The target is an FAD-binding domain-containing protein from Micrococcaceae.

Target sequence: MTQLDGAPCTERTTTVVIGSGLSGLAVATELSRRGVNSIVVDHCELFGTGTANAKHQVSEPGSLTERGEVLRVLRHYASSHSLDIRTRAKAKELSINPLSTQRWTIETSEGALSADNIVLTHCAQNQLRRFLASLGIAIGRDVITAVRALGIYLVGVNDAIIPSTREILLQAKNVSQAICLQRETSQAALG

Starting nanobody, numbered sequentially along the chain: EVQLVESGGGLVQAGDSLRLSCTASGRILSSRPRAWFRQAPGKEREFVSVIVTLIDFTDYADSVRGRFSISADSAKNTVYLQMNSLKPEDTAVYYCAVVTFGDGSPYVYPRDVDHWGQGTQVTVSS

This is the structural model for those sequences.
Amino acid sequence: MTQLDGAPCTERTTTVVIGSGLSGLAVATELSRRGVNSIVVDHCELFGTGTANAKHQVSEPGSLTERGEVLRVLRHYASSHSLDIRTRAKAKELSINPLSTQRWTIETSEGALSADNIVLTHCAQNQLRRFLASLGIAIGRDVITAVRALGIYLVGVNDAIIPSTREILLQAKNVSQAICLQRETSQAALG
Amino acid sequence: EVQLVESGGGLVQAGDSLRLSCTASGRILSSRPRAWFRQAPGKEREFVSVIVTLIDFTDYADSVRGRFSISADSAKNTVYLQMNSLKPEDTAVYYCAVVTFGDGSPYVYPRDVDHWGQGTQVTVSS
Repeated sequence: MTQLDGAPCTERTTTVVIGSGLSGLAVATELSRRGVNSIVVDHCELFGTGTANAKHQVSEPGSLTERGEVLRVLRHYASSHSLDIRTRAKAKELSINPLSTQRWTIETSEGALSADNIVLTHCAQNQLRRFLASLGIAIGRDVITAVRALGIYLVGVNDAIIPSTREILLQAKNVSQAICLQRETSQAALG
Repeated sequence: EVQLVESGGGLVQAGDSLRLSCTASGRILSSRPRAWFRQAPGKEREFVSVIVTLIDFTDYADSVRGRFSISADSAKNTVYLQMNSLKPEDTAVYYCAVVTFGDGSPYVYPRDVDHWGQGTQVTVSS
């Protein structure tokens, strides 16, 4: 017996952005400007907020004004362009299937998503290493290069210094350009 | 404190083009939205266009989309509104503005304006 309506099915997209804060909205905006679909979901508590939270807060008086203005602009863009921002969808589990054309499955509190790429925001490098280890992925010296080969992109990831608002915006542009280039390369290989 | 001065208004024929300029007396951060509004006789001010240069964002009211184009010259503290294919219903006083968007709102309202210019009249005859 097939249950067609309401049956669990994986919703497909190009890129899932994990984190709906400044970094995530910046990436979603840049992808949208480039005609690339994305779905933004909230952070999973499994990444934890402790390490990132300790370095997350902005303590510069002048930068609070600029950050707030940029966040308002990004939220305005998201609303006016109907970006798919699912603030109640929390990422629970990530899995990779290299045999699939959409290799990432993201289990959320509101259903499963599949995507070619994921963007991680607001995670520390040690959280990223633990996450990759939990997936069985061996981590070498060049983690940043290795993760992009898996379709993992990073924005707002910090080690000891919280990136400024302008650094986050630059990272979002860089990541979005890289995703667009990878899509063009993959489409050419298939043709 | 910051003064906005519009220029470029005037009387034109339907189908003509006109370019408005808005020059600020002081520096306005590239993160601040700069907008145009207009007010036709007997009507409330309505949003026309907005630009945020920091992220290369522009937007337009549906009534002008495809005909109007907003741009900026940061070196001159100036925002422009290029108005093409003008119609009599575009007749209004045009105001430039510095805006703070309503949080999460897809719309830009007059109440979002932190500072208005004095306005410039645009009249489009049939």

All structures and outcomes here are computed, and none has been confirmed by experiment.

The first variant is S31G/T100Y. In the nanobody, Ser31 of CDR1 hydrogen-bonds to target Glu69, and Thr100 of CDR3 rests against target Arg72. The predicted binding outcome, compared with the starting design as the current lead, is a large loss. No reliable pose emerges. Glycine may loosen CDR1 or tyrosine may crowd Arg72, but their effects cannot be separated.

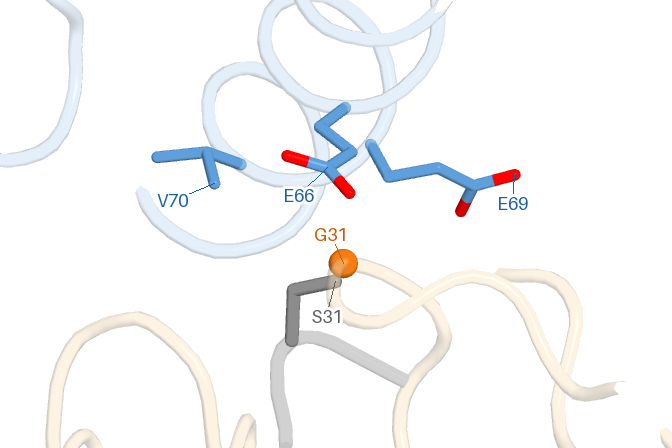
S31G near target Glu66, Glu69 and Val70, with the old side chain gray, the new one orange and target residues blue. Throughout, dashed lines are the polar contacts of just the one model drawn; the description keeps to bonds found in a majority of the models.

F57E replaces a CDR2 ring that lies against target His76 and Tyr77. With the current lead as the baseline, it lowers predicted affinity. Glu57 only grazes target Tyr77 and His81, and the pose shifts. Nanobody Arg27 and Leu29 reach target Glu66, and Ser31 trades its bond with target Glu69 for contact with Val70, while Arg32 and Val52 lose packing. These new contacts apparently cannot make up for the ring.

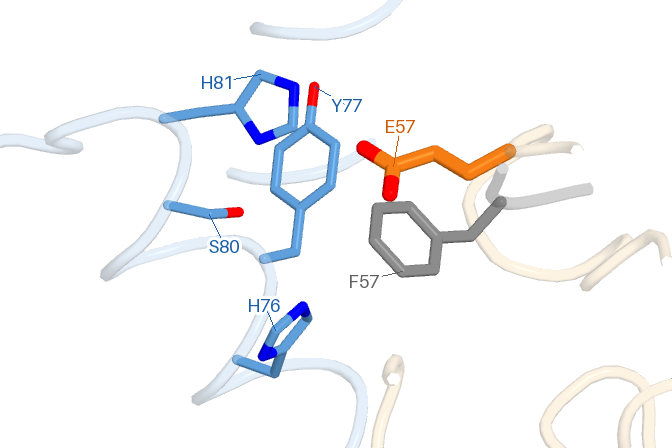
F57E with target His76, Tyr77, Ser80 and His81.

F57E/D103E pairs the same substitution with a longer acid at CDR3 Asp103, which forms a salt bridge with target Arg75. This variant is predicted to associate less readily than the current lead. Glu57 now pairs with target Arg33 and leans on Tyr77, but Glu103 holds no stable contact. The new salt bridge seems not to repay the loss of both the ring and the old bridge.

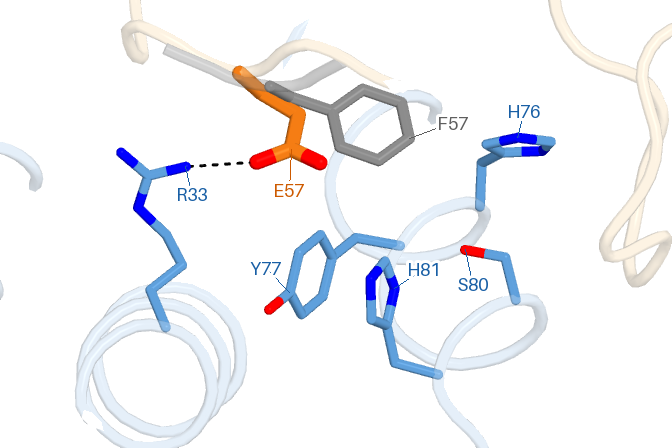
F57E with target Arg33, His76, Tyr77, Ser80 and His81.

I55E changes a CDR2 residue nestled against target Val73 and Leu169. Against the current lead, the computed result is a large loss. The nanobody finds no convincing placement, probably because burying a carboxylate against nonpolar side chains strips away its water and offers no partner in return.

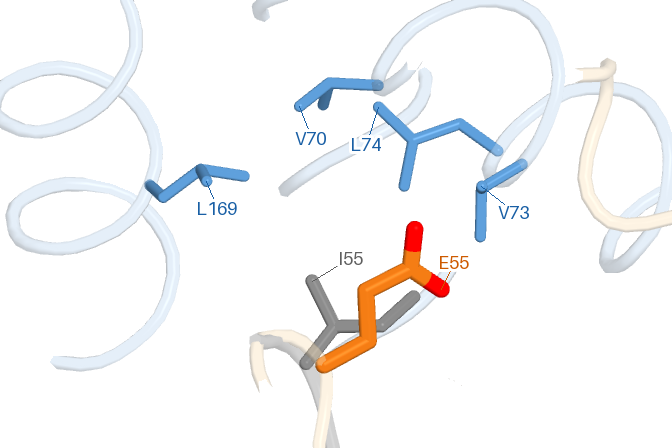
I55E laid onto the earlier pose, with target Val70, Val73, Leu74 and Leu169.

S31D/L54R alters Ser31, bonded to target Glu69, and CDR2 Leu54, which touches target Leu169. It sharply lowers predicted affinity from the current lead's level, leaving the pose uncertain. Either substitution could be responsible: aspartate would face another acid, and arginine would bring charge to a hydrophobic contact.

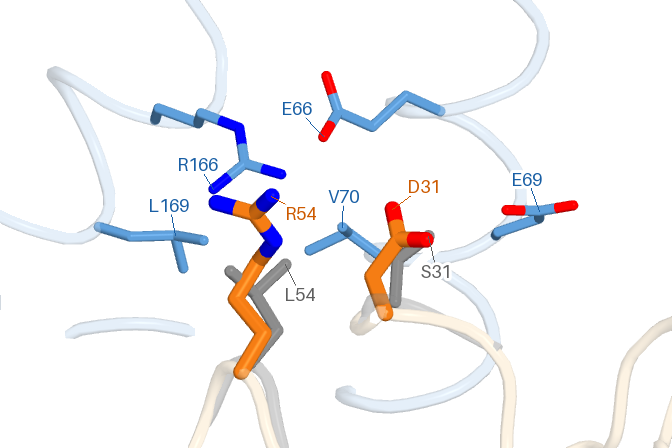
S31D/L54R laid onto the earlier pose, with target Glu66, Glu69, Val70, Arg166 and Leu169.

P106Y replaces the CDR3 proline that sits on target Ser79 and Ser80. The variant is expected to associate far less readily than the current lead. No dependable complex forms in the model. Proline restricts the backbone and may hold the loop in shape, a job tyrosine cannot do.

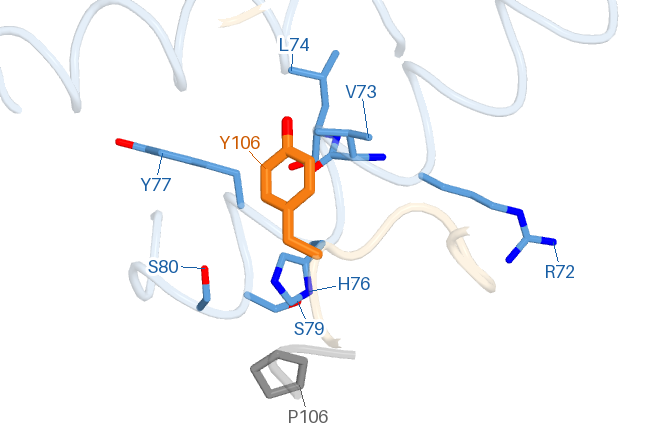
P106Y laid onto the earlier pose, with target Arg72, Val73, Leu74, His76, Tyr77, Ser79 and Ser80.

L29I/R32Y acts on CDR1, where Leu29 brushes target Glu69 and Arg32 forms a salt bridge with it. The predicted outcome relative to the current lead is a large loss, with no trustworthy pose. Removing a positive charge near Glu69 may matter, as may fitting a branched or aromatic side chain into the loop.

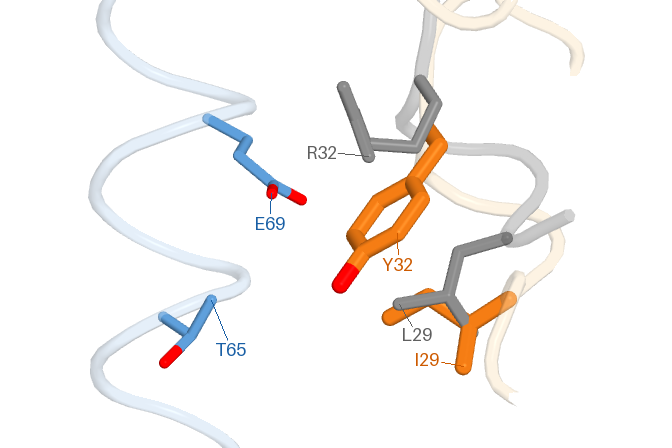
L29I/R32Y with target Thr65 and Glu69.

G102W/S105G changes two CDR3 residues: Gly102 lightly touches target Arg72, and Ser105 makes a backbone hydrogen bond with target His76. Taking the current lead as the baseline, predicted affinity drops steeply. The placement is unresolved. Adding bulk at one position and flexibility at the other could distort a loop that binds largely through backbone bonds.

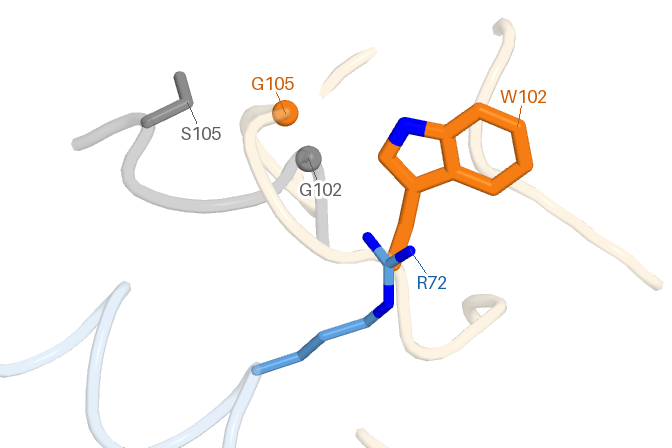
G102W/S105G laid onto the earlier pose, with target Arg72.

P33W/P106V replaces CDR1 Pro33, which rests on target Val73, and Pro106, on target Ser79 and Ser80. This variant is predicted to associate much less readily than the current lead, and it yields no reliable pose. Two loops lose a backbone restraint at once, though neither substitution can be singled out.

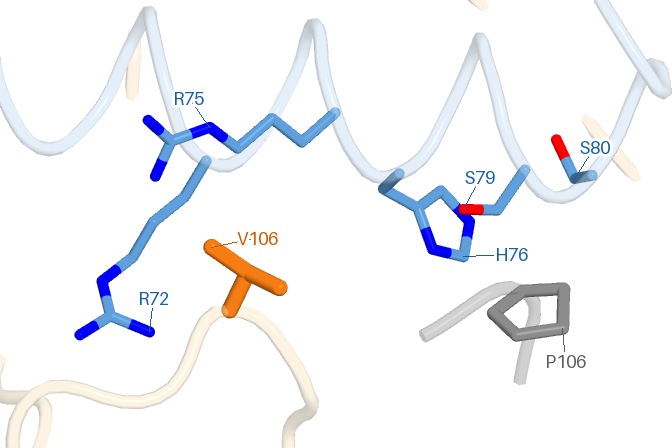
P106V laid onto the earlier pose, with target Arg72, Arg75, His76, Ser79 and Ser80.

F57Y adds a hydroxyl to the ring lying against target His76 and Tyr77. The predicted binding outcome, compared with the current lead, is a gain. Tyr57 keeps both contacts and adds a hydrogen bond to His76. Unlike glutamate, it offers a polar group while preserving the aromatic surface, which likely explains the benefit. F57Y becomes the current lead.

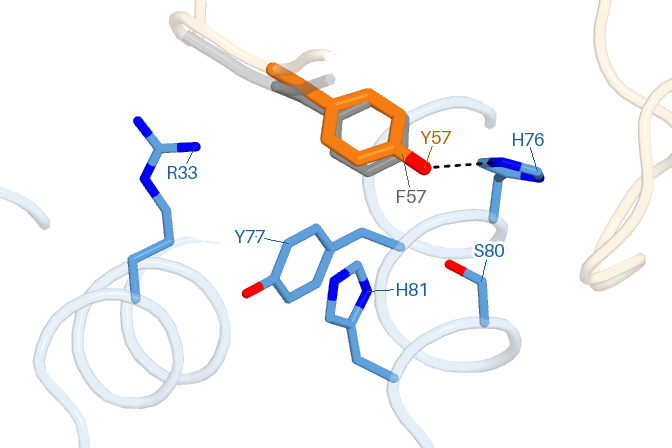
F57Y with target Arg33, His76, Tyr77, Ser80 and His81.

S31A removes the hydroxyl that bonds to target Glu69. It keeps predicted affinity about level with the current lead and is not carried forward. Ala31 only skims target Glu66, Glu69, Val70 and Val73. The hydrogen bond therefore looks dispensable, and its loss alone is unlikely to explain the earlier results with glycine or aspartate here.

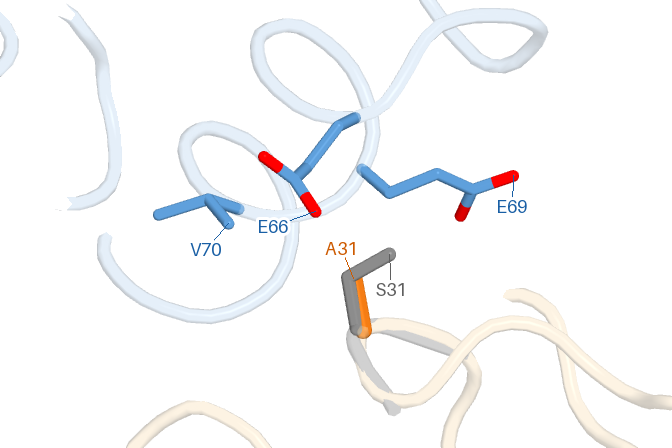
S31A with target Glu66, Glu69 and Val70.

R32M/F101W changes Arg32, paired with target Glu69, and CDR3 Phe101, which lies across target Arg72, Val73 and His76 and makes a backbone hydrogen bond with Arg72. The variant is expected to associate far less readily than the current lead. Its pose is uncertain. Methionine removes a charge, and tryptophan may be too large for its site; either could contribute.

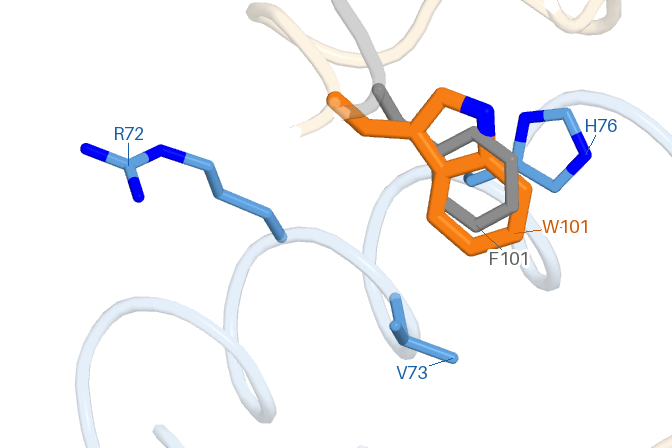
F101W with target Arg72, Val73 and His76.

P33S replaces the proline on target Val73. Set against the current lead, the computed outcome is a large loss. Ser33 makes only faint contact with Val73. This single substitution suggests that the proline matters in its own right, through nonpolar packing, loop rigidity or both.

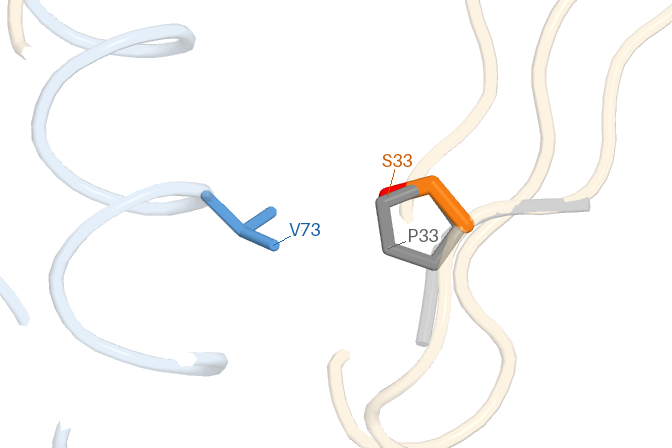
P33S with target Val73.

Y57F/P106G reverts Tyr57, which touches target His76 and Tyr77 and bonds to the histidine, and replaces Pro106 on target Ser79 and Ser80. Predicted affinity falls far below that of the current lead, with no credible pose. Since the starting design docks confidently with Phe57, the flexible glycine is the likelier cause.

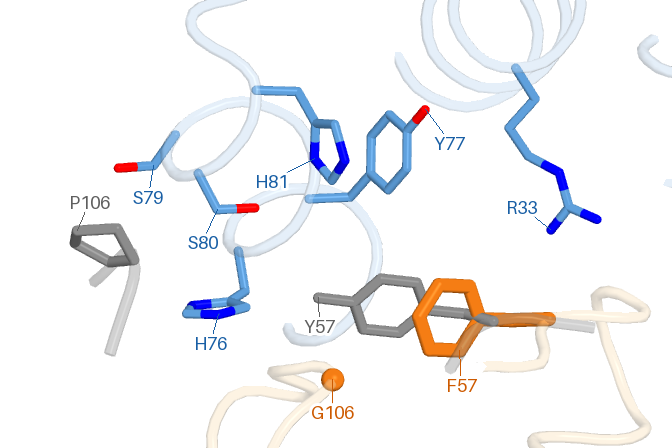
Y57F/P106G with target Arg33, His76, Tyr77, Ser79, Ser80 and His81.

F101R swaps out the ring that spans target Arg72, Val73 and His76. This variant is predicted to associate much less readily than the current lead. The model cannot place it with confidence. Arginine probably covers Val73 poorly and brings a positive charge close to that of Arg72.

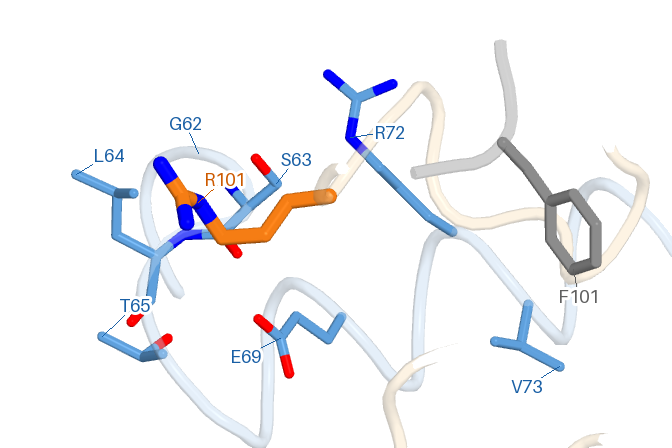
F101R laid onto the earlier pose, with target Gly62, Ser63, Leu64, Thr65, Glu69, Arg72 and Val73.

L29I/P33D alters Leu29, at the fringe of target Glu69, and Pro33, on target Val73. The predicted outcome next to the current lead is a large loss, and no reliable pose is found. Given P33S, removing the proline may be enough, although Ile29 is never tested alone.

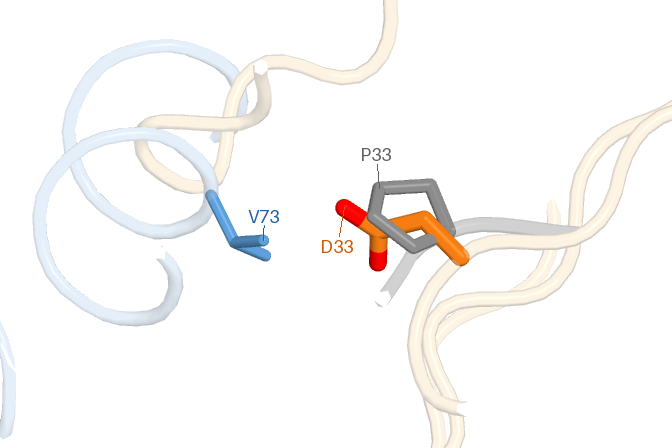
P33D laid onto the earlier pose, with target Val73.

L29S/R32K changes Leu29, which brushes target Glu69, and Arg32, which forms a salt bridge with it. With the current lead as the baseline, the pair raises predicted affinity. Ser29 and Lys32 both only graze Glu69, so the salt bridge is gone, while nanobody Tyr57 gains contact with target His81. The contacts do not clearly explain the gain, and neither substitution can take sole credit. Lysine does retain the positive charge that tyrosine and methionine lack. Both substitutions join F57Y in the current lead.

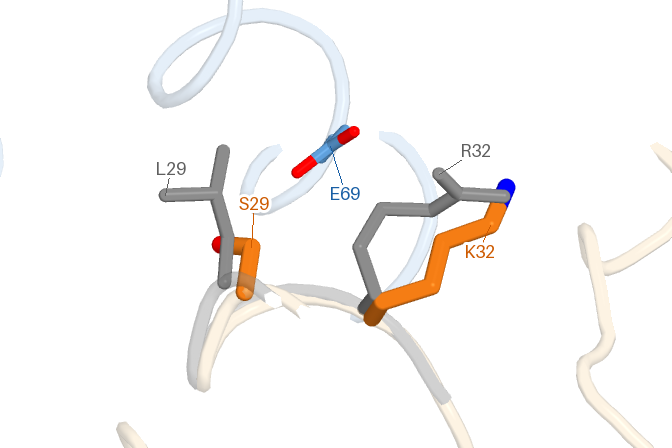
L29S/R32K with target Glu69.

S30D/S31A changes CDR1 Ser30 and Ser31, which hydrogen-bond to target Arg166 and Glu69, respectively. The variant is predicted to associate about as readily as the current lead and is not kept. Asp30 forms a salt bridge with Arg166, while Ala31 lightly touches target Glu69, Val70 and Val73. The bridge may add little over the hydrogen bond it replaces, since charged groups pay to shed water.

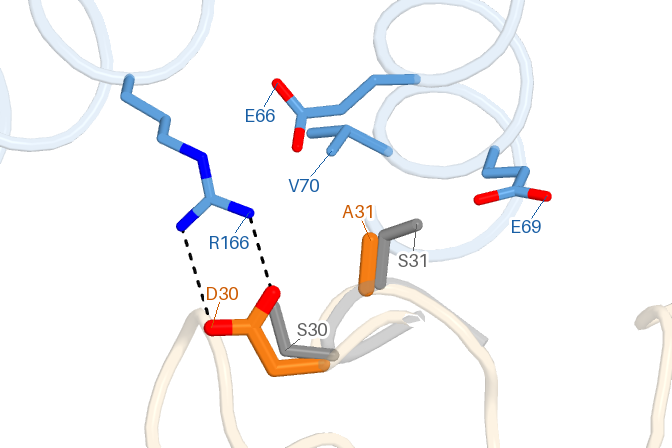
S30D/S31A with target Glu66, Glu69, Val70 and Arg166.

The best design overall is L29S/R32K/F57Y, which has a confidently modelled interface and is predicted to bind better than the starting nanobody.

Final sequence: EVQLVESGGGLVQAGDSLRLSCTASGRISSSKPRAWFRQAPGKEREFVSVIVTLIDYTDYADSVRGRFSISADSAKNTVYLQMNSLKPEDTAVYYCAVVTFGDGSPYVYPRDVDHWGQGTQVTVSS

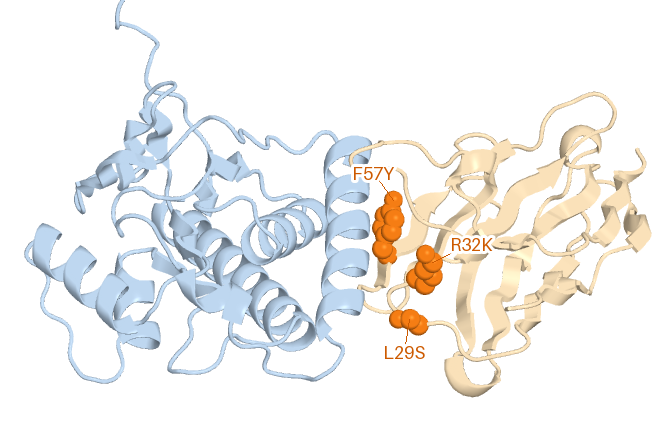
The whole final complex, with the target pale blue, the nanobody pale orange and the side chains that differ from the start as orange spheres.

The predictions favor a binder that covers the target's helical surface from Glu69 to His81 and reaches across to Leu169. Target Val73 and Leu169 call for nonpolar partners, supplied by nanobody Pro33, Val52, Leu54, Ile55 and Phe101. Target His76 and Tyr77 suit an aromatic ring at position 57, where tyrosine does best of those tried, although its hydrogen bond to His76 is not seen in the final model. In CDR3, the favored arrangement keeps Pro106 and the backbone bonds to target Arg72, His76 and Ser79. Nanobody Asp103 and Asp56 pair with target Arg75 and Lys173, respectively, though neither is tested alone.

The polar edge at target Glu69 and Arg166 is more forgiving. It accepts serine or alanine at nanobody position 31, and the best design has Ser29 and Lys32 with no salt bridge to Glu69. The predictions argue against putting charge at positions 55, 57 or 101, replacing Pro33 or Pro106, or counting on a new salt bridge to make up for lost packing.